The target was a beta-lactamase domain hydrolase from Acholeplasmataceae. The site was made mostly of loops, with hydrophobic side chains lying beside charged ones, and the binder was a 77-residue minibinder.

Target sequence: MTIKRFTLGAVQSNCYILHINNKALVIDPGYESDLVLNYLTNHSLDVEIIYITHGHFDHIGGVNQLKTIYPNASVYAPLLDAELMDKDYGIQTIEKVMVDFYIKEADFQVLPFSQKPFRVLYVPGHSKGSTALYAQGILFSGDTLFRGSIGRTDLYLGNFDELIHSIKTSFYTLPEDTIVYPGHGFQTTINQEKKYNPFVRG

Starting binder: QPVDWSDPRVLNRAYNALMDFLLARGKFSEFLARYSADPEKLVRAIRSFYDQVLARGALNRGTFRFVDDDSFAVDLN

Backbone model:
Amino acid sequence: MTIKRFTLGAVQSNCYILHINNKALVIDPGYESDLVLNYLTNHSLDVEIIYITHGHFDHIGGVNQLKTIYPNASVYAPLLDAELMDKDYGIQTIEKVMVDFYIKEADFQVLPFSQKPFRVLYVPGHSKGSTALYAQGILFSGDTLFRGSIGRTDLYLGNFDELIHSIKTSFYTLPEDTIVYPGHGFQTTINQEKKYNPFVRG
Amino acid sequence: QPVDWSDPRVLNRAYNALMDFLLARGKFSEFLARYSADPEKLVRAIRSFYDQVLARGALNRGTFRFVDDDSFAVDLN
Repeated sequence: MTIKRFTLGAVQSNCYILHINNKALVIDPGYESDLVLNYLTNHSLDVEIIYITHGHFDHIGGVNQLKTIYPNASVYAPLLDAELMDKDYGIQTIEKVMVDFYIKEADFQVLPFSQKPFRVLYVPGHSKGSTALYAQGILFSGDTLFRGSIGRTDLYLGNFDELIHSIKTSFYTLPEDTIVYPGHGFQTTINQEKKYNPFVRG
Repeated sequence: QPVDWSDPRVLNRAYNALMDFLLARGKFSEFLARYSADPEKLVRAIRSFYDQVLARGALNRGTFRFVDDDSFAVDLN
């Protein structure tokens, strides 16, 4: 199993490519990127799933490019953030993101990546529909938890108390050696953040 | 009223302003590399940004520079 991070665009969002054998899960392709395309091509990867953790512009901007090149990839996005993905933020032009499947608010959902299924965690606060992907030892936290920080909640439909609740109930209850792959910045662990995060402790 | 830096909402608002200031100047990635691994250093940086910029109403002006591995300055001219 390989996890490759690409830090993209003006706001330096992370796109992750997780691949096992030749099957790939692409998480938050926030910008169109020749680096991402070249990596996929050079490793002869079959993009099975494109996953959107939340609907902010810096996590969705490359989705349509990838879907055009990999038309058989299934695009998953959180339903409660669908309105954000069409929204004009004054810096983004308005191409509708091609979504195949919407993740609904539910207690349990599985992202059916054929090589390794992930549990979808509903973690509102940064956005109304923010989600994370968990498999044993691995958390893609989106913009909910960062190394030494948390997601901002001062944007449209953000909520600070929801964010703190989501982190404490859905992330800080995971095994402490879980590696966190955030939507911005560097990887961390649940243990590191529970003990030392200046915004929220376990 | 003095700023209650023990309140995570207060700290978060100041950090969001710092992040916006750094992004506008292309400095945020380097800031994260220098500060994000050390929580006490990060909190001191947020407070220093508040004192140099936010308390003076100077969010939309000035230049940012790293002084050494542990400090920065904002030049408001």

At the start, the binder's first helix lay against target F160, P198 and F199 and formed salt bridges with R152 and D161, while later segments reached target R147, F186 and Y196. Each trial made a replacement in the incumbent, the best design up to that point. All structures and outcomes here were computed predictions, untested by experiment.

## Trial 1: N12I

Given N12I, the variant was expected to fall short of the starting design in binding. Binder N12, in the first helix, rested against target F160 and F199. Isoleucine kept those contacts and reached I150 too, so the setback suggested that this position needed some polar character despite its hydrophobic neighbors.

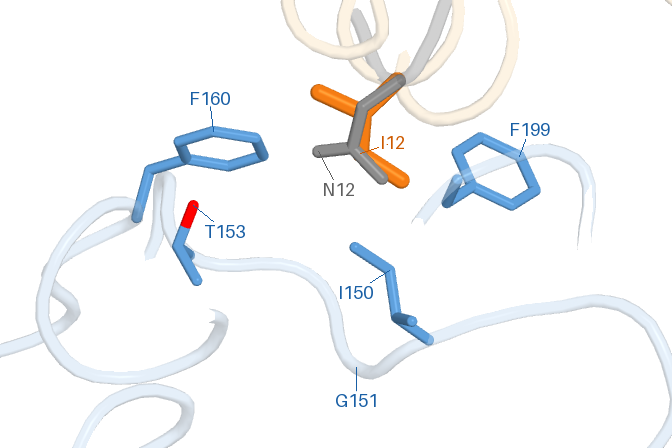
N12I near target I150, F160 and F199, with the old side chain gray, the new one orange and target residues blue. In every panel, a dashed line is a polar contact in that particular model; the text goes by what most predictions agree on, which may be fewer bonds.

## Trial 2: R9Y

Following R9Y, the target was predicted to be bound far worse than by the incumbent. Binder R9, in the first helix, lay against target F160 and formed a salt bridge with D161. The tyrosine variant could not be placed reliably on the target, perhaps because a neutral ring cannot supply that charge pairing.

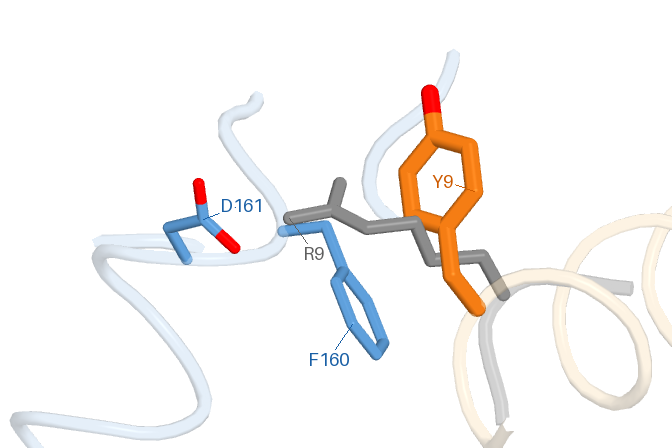
R9Y with target F160 and D161.

## Trial 3: N12Q

The N12Q variant, built from the starting design, was modelled as a far stronger binder and became the incumbent. Glutamine preserved the contacts with target F160 and F199 and added hydrogen bonds to T153 and the G151 backbone. Its extra methylene probably brought the amide within reach of that loop.

Other contacts shifted too. Binder N16 gained a hydrogen bond to target D154, and binder F28 and S29 met target V11 and Q12, while binder M19, A33 and P39 lost some packing.

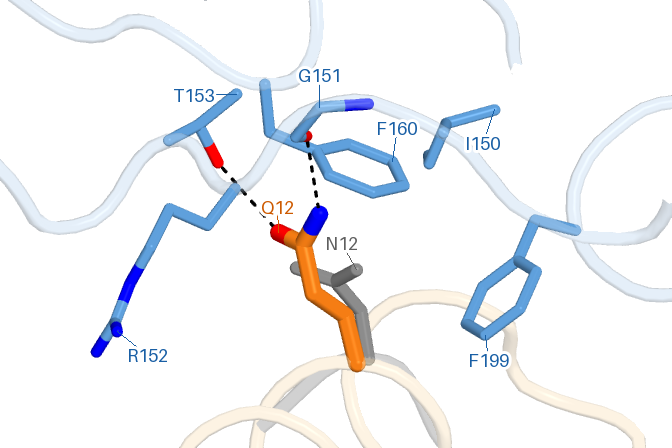
N12Q with target G151, T153, F160 and F199.

## Trial 4: L11F

On this prediction, L11F made binding far weaker. Binder L11, in the first helix, nestled against target P198 and F199, whereas the phenylalanine variant had no dependable docked arrangement. Both side chains are hydrophobic, so the larger, rigid ring may have been a poor fit.

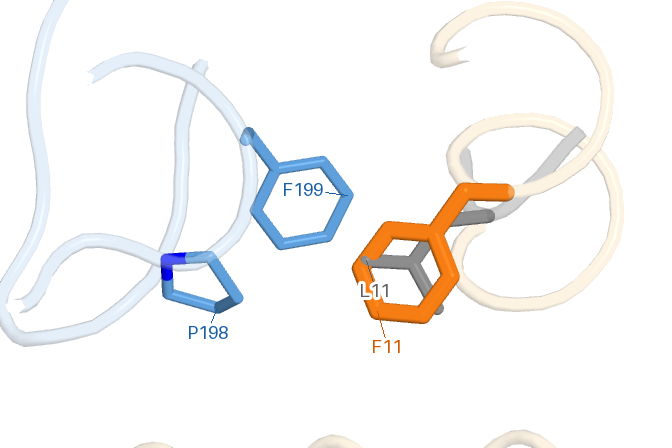
L11F with target P198 and F199.

## Trial 5: Q12H

Given Q12H, the binder was expected to roughly equal the incumbent in affinity, and glutamine stayed. Histidine kept the hydrogen bond to the target's G151 backbone, lost the one to T153, and added packing against I150 and R152. The surrounding shifts seen with glutamine were reversed. Gains and losses apparently balanced.

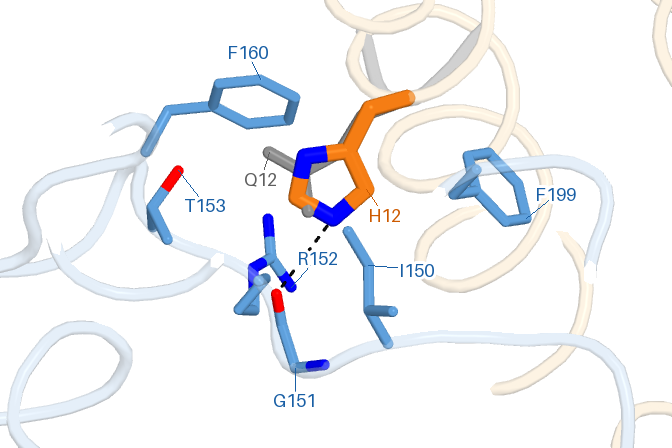
Binder Q12H with target I150, G151, R152 and T153.

## Trial 6: A24E

Following A24E, the target was predicted to be bound about as well as before, and the replacement was not kept. Neither alanine nor glutamate at this first-helix position touched the target consistently, which probably explained why the added charge mattered so little.

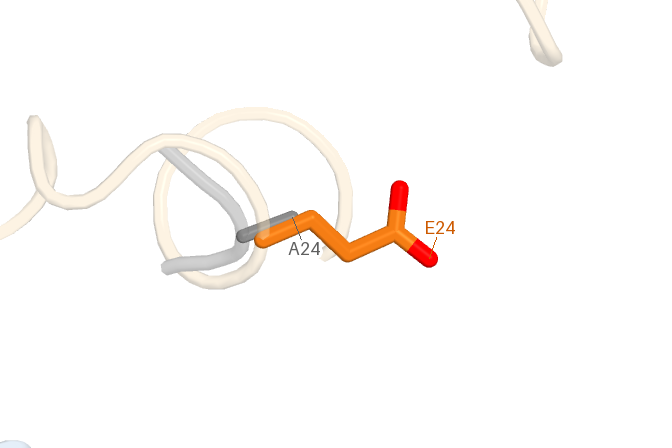
A24E, with no target residue close enough to be drawn.

## Trial 7: D20W

Built from the incumbent, the D20W variant was computed to be the weaker binder. Binder D20, in the first helix, had formed a salt bridge with target R152; tryptophan leaned on target V11 instead. Packing elsewhere was reshuffled, and binder N16 lost its hydrogen bond to target D154. The new hydrophobic contact seemed a poor trade for the charge pair.

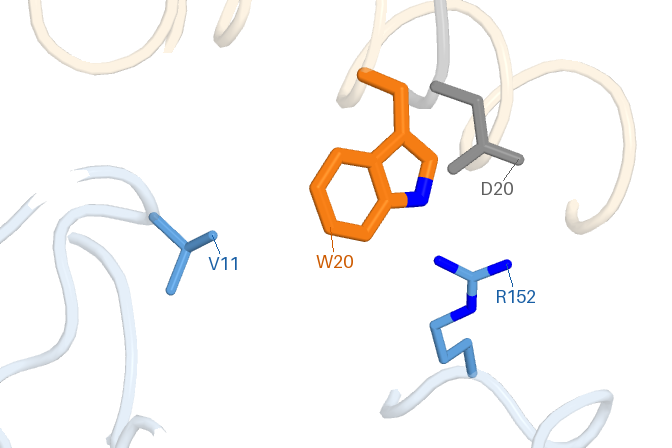
D20W with target V11 and R152.

## Trial 8: S36V

The prediction for S36V was weaker binding. In the incumbent, the binder's loop residue S36 only grazed target R147 and F186. Valine packed against both, but the losses elsewhere included a hydrogen bond from the backbone of binder A37 to target R147. A purely nonpolar side chain may have unsettled the polar contacts around this arginine.

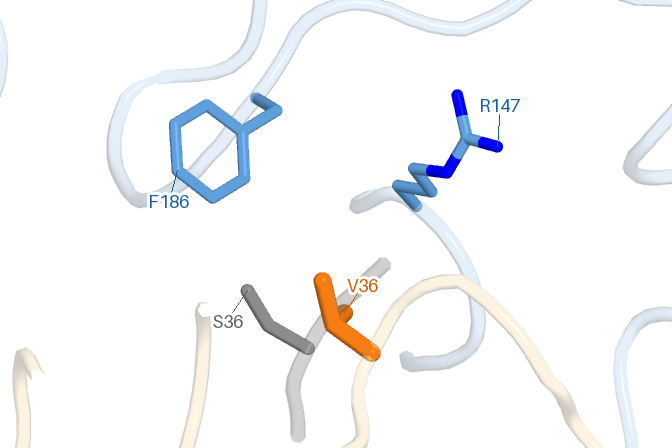
S36V with target R147 and F186.

## Trial 9: L11E

Given L11E, the variant was expected to bind less well than the incumbent. Glutamate still touched target F199 but gave up leucine's contact with P198, and binder P8 also slipped off target F199. A carboxylate is costly to strip of water, which likely made it unsuitable for this hydrophobic patch.

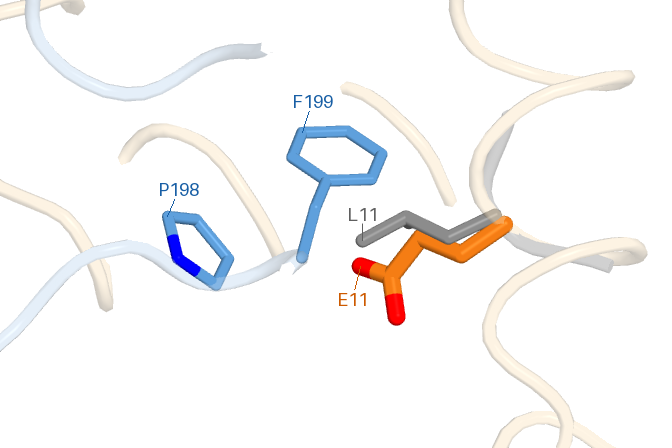
L11E with target P198 and F199.

## Trial 10: Q12K

Following Q12K in the binder, the target was predicted to be bound better, and this variant became the incumbent. Lysine exchanged glutamine's hydrogen bonds for new ones to target S149 and the I150 backbone. It left F160 but lay along I150, R152 and F199. A flexible hydrocarbon stem ending in a hydrogen bond donor plausibly suited this partly polar, partly hydrophobic spot.

Binder Y15 also gained contact with target S149, and binder L32 and A33 with target F186, while the contacts that binder N16, F28 and S29 had gained with glutamine disappeared.

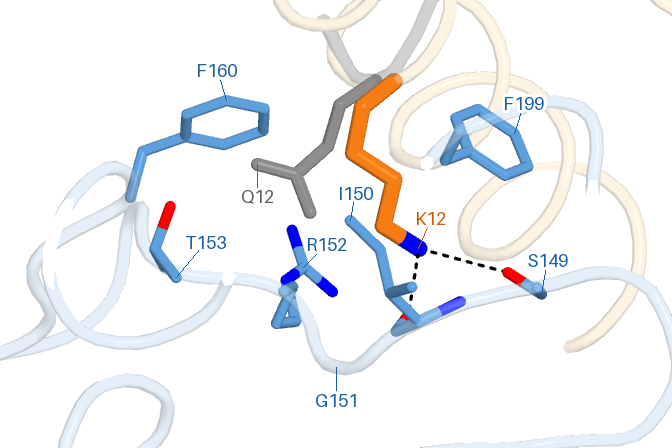
Binder Q12K with target S149, I150, R152 and F199.

## Trial 11: L11E

The L11E variant was built again, now from the incumbent carrying K12, and was modelled as a far weaker binder. With leucine's packing against target P198 and F199 removed, no trustworthy placement emerged. Glutamate had now fared poorly in both backgrounds, supporting the idea that this patch disfavored a negative charge.

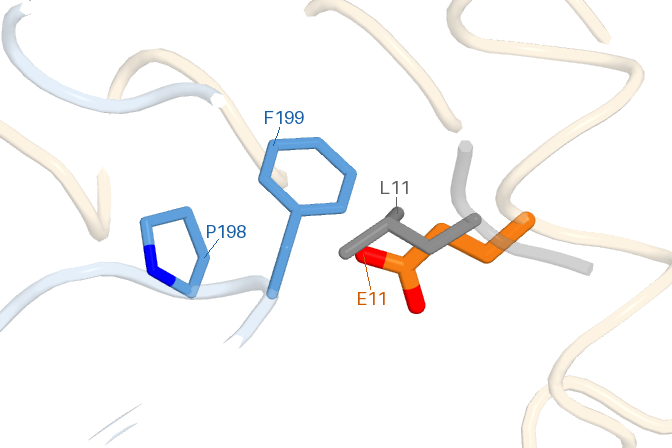
L11E laid onto the earlier design's pose, with target P198 and F199.

## Trial 12: L42Q

On this prediction, L42Q weakened binding. Binder L42, in the third helix, sat against target G148. Glutamine hydrogen-bonded to that glycine's backbone instead, but binder K12 lost its bond to neighboring target S149. The new bond apparently did not repay the loss of leucine's packing and the disturbance next door.

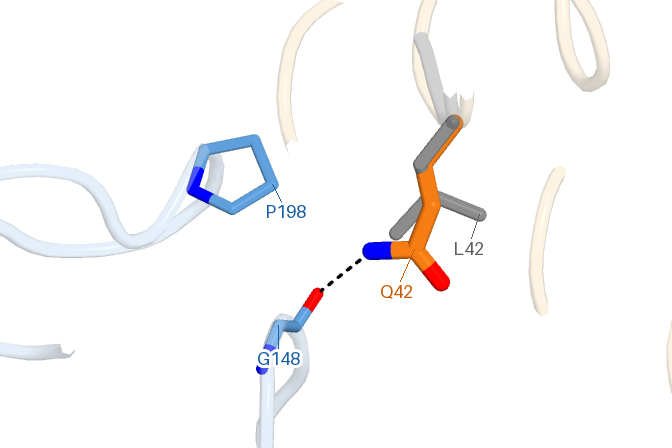
L42Q with target G148 and P198.

## Trial 13: S36T

Given S36T, the variant was expected to bind about as well as the incumbent, so serine remained. By now binder S36 hydrogen-bonded to target R147, and threonine kept that bond while adding some packing. Together with the earlier valine result, this suggested that the hydroxyl mattered more than added bulk.

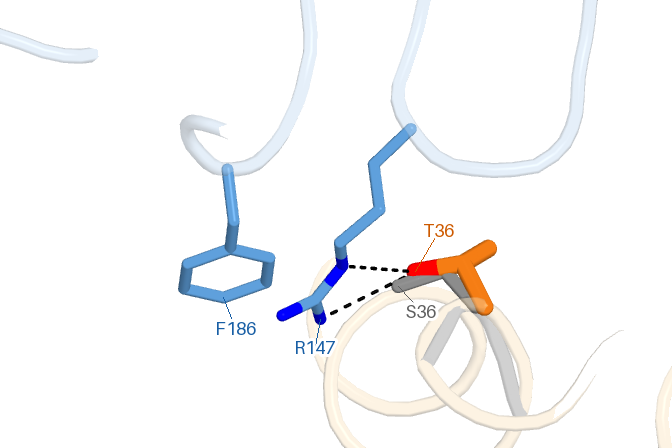
S36T with target R147 and F186.

## Trial 14: S29Y

Following S29Y, predicted binding improved, and the replacement joined K12 in the incumbent. Binder S29, in the second helix, had hydrogen-bonded to target Q12. Tyrosine packed against target T7, Q12 and F186 and formed a hydrogen bond with R5, while binder A37 settled against target R147. The ring probably spanned a gap that serine could not, carrying its hydroxyl farther across the target's strands.

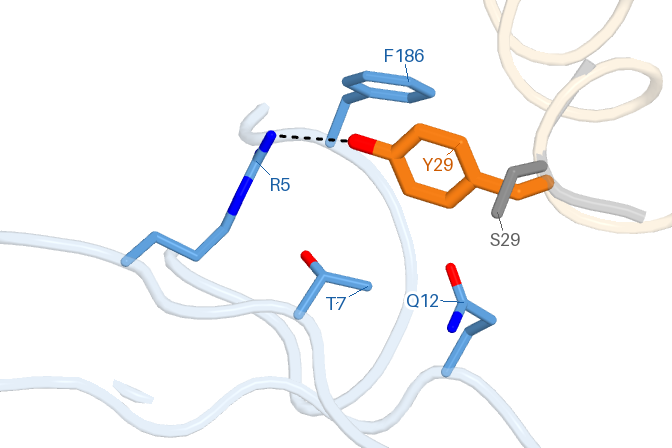
S29Y with target R5, T7, Q12 and F186.

## Trial 15: N16I

Built from that incumbent, the N16I variant was computed to be a far weaker binder. Both side chains lay against target R152 from the first helix, and the only contact lost was between binder Y29 and target Q12. The contacts did not explain so large a drop.

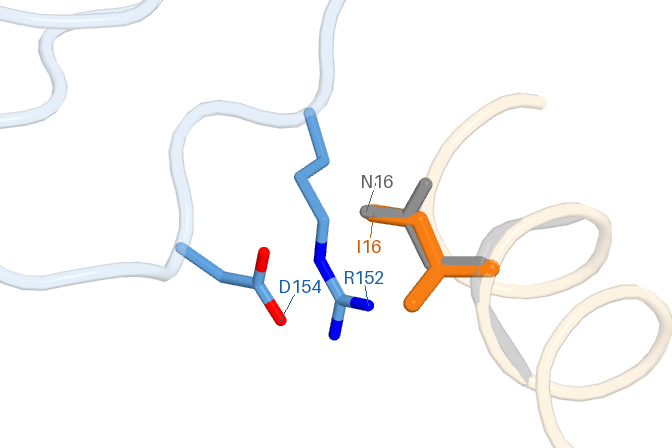
N16I with target R152 and D154.

## Trial 16: N16D

The prediction for N16D was weaker binding. Aspartate kept asparagine's contact with target R152 but brought a negative charge close to target D154. Although binder F28 and Y29 gained contacts, binder K12 lost its hold on target S149 and R152. Repulsion from D154 may have outweighed any attraction to the arginine.

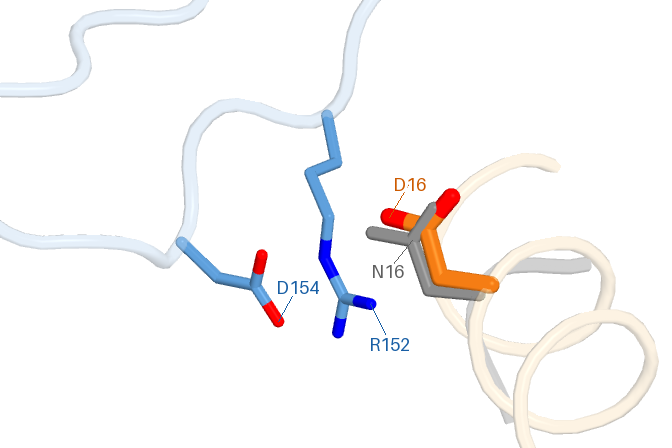
N16D with target R152 and D154.

## Trial 17: K12Y

Given K12Y, the variant was expected to fall far short of the incumbent in binding. Tyrosine replaced lysine's hydrogen bonds with bonds to the backbone of target G151, R152 and T153, and added packing against F160. However, binder P8, L32 and A37 lost contact with target F160, F186 and R147, respectively. The bulky ring may have fitted locally at the expense of the wider interface, though the contacts left the size of the drop unclear.

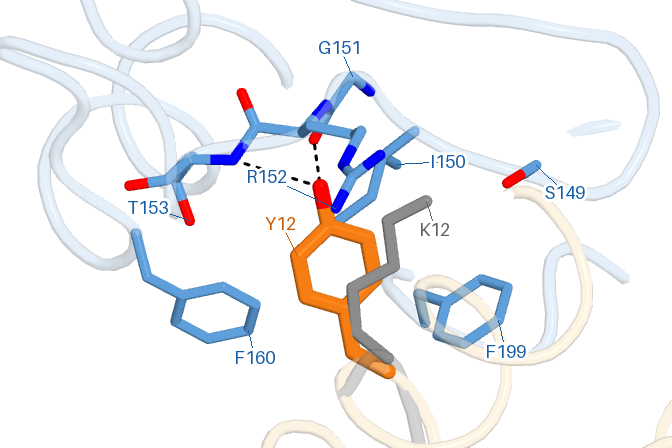
K12Y with target S149, I150, G151, R152, T153 and F160.

## The design and its lessons

The best design overall came from trial 14. It carried N12K and S29Y relative to the start and was predicted to bind far better, with a confidently modelled interface.

Final binder: QPVDWSDPRVLKRAYNALMDFLLARGKFYEFLARYSADPEKLVRAIRSFYDQVLARGALNRGTFRFVDDDSFAVDLN

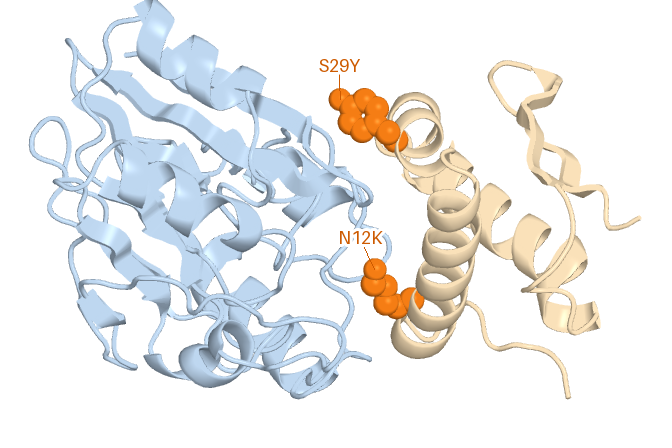
The whole final complex, with the target pale blue, the binder pale orange and the side chains changed by N12K/S29Y as orange spheres.

The predictions favored an interface anchored by the binder's first helix. Position 12 did best with a long, flexible hydrogen bond donor reaching the target loop around S149 and I150. Lysine led, glutamine and histidine followed, and isoleucine and tyrosine were setbacks. Nearby, the models preferred binder L11 against target P198 and F199, a neutral, polar N16 beside target R152 and D154, and salt bridges from binder R9 and D20 to target D161 and R152.

Beyond that helix, they favored tyrosine at binder position 29 to reach target R5, T7 and F186, a small hydroxyl side chain at 36 for target R147, and leucine at 42 against target G148. The choices to avoid, on these predictions, were trading salt bridges for aromatic rings, putting a ring or negative charge at binder position 11, placing an acid beside target D154, and gaining a local contact at the cost of established ones.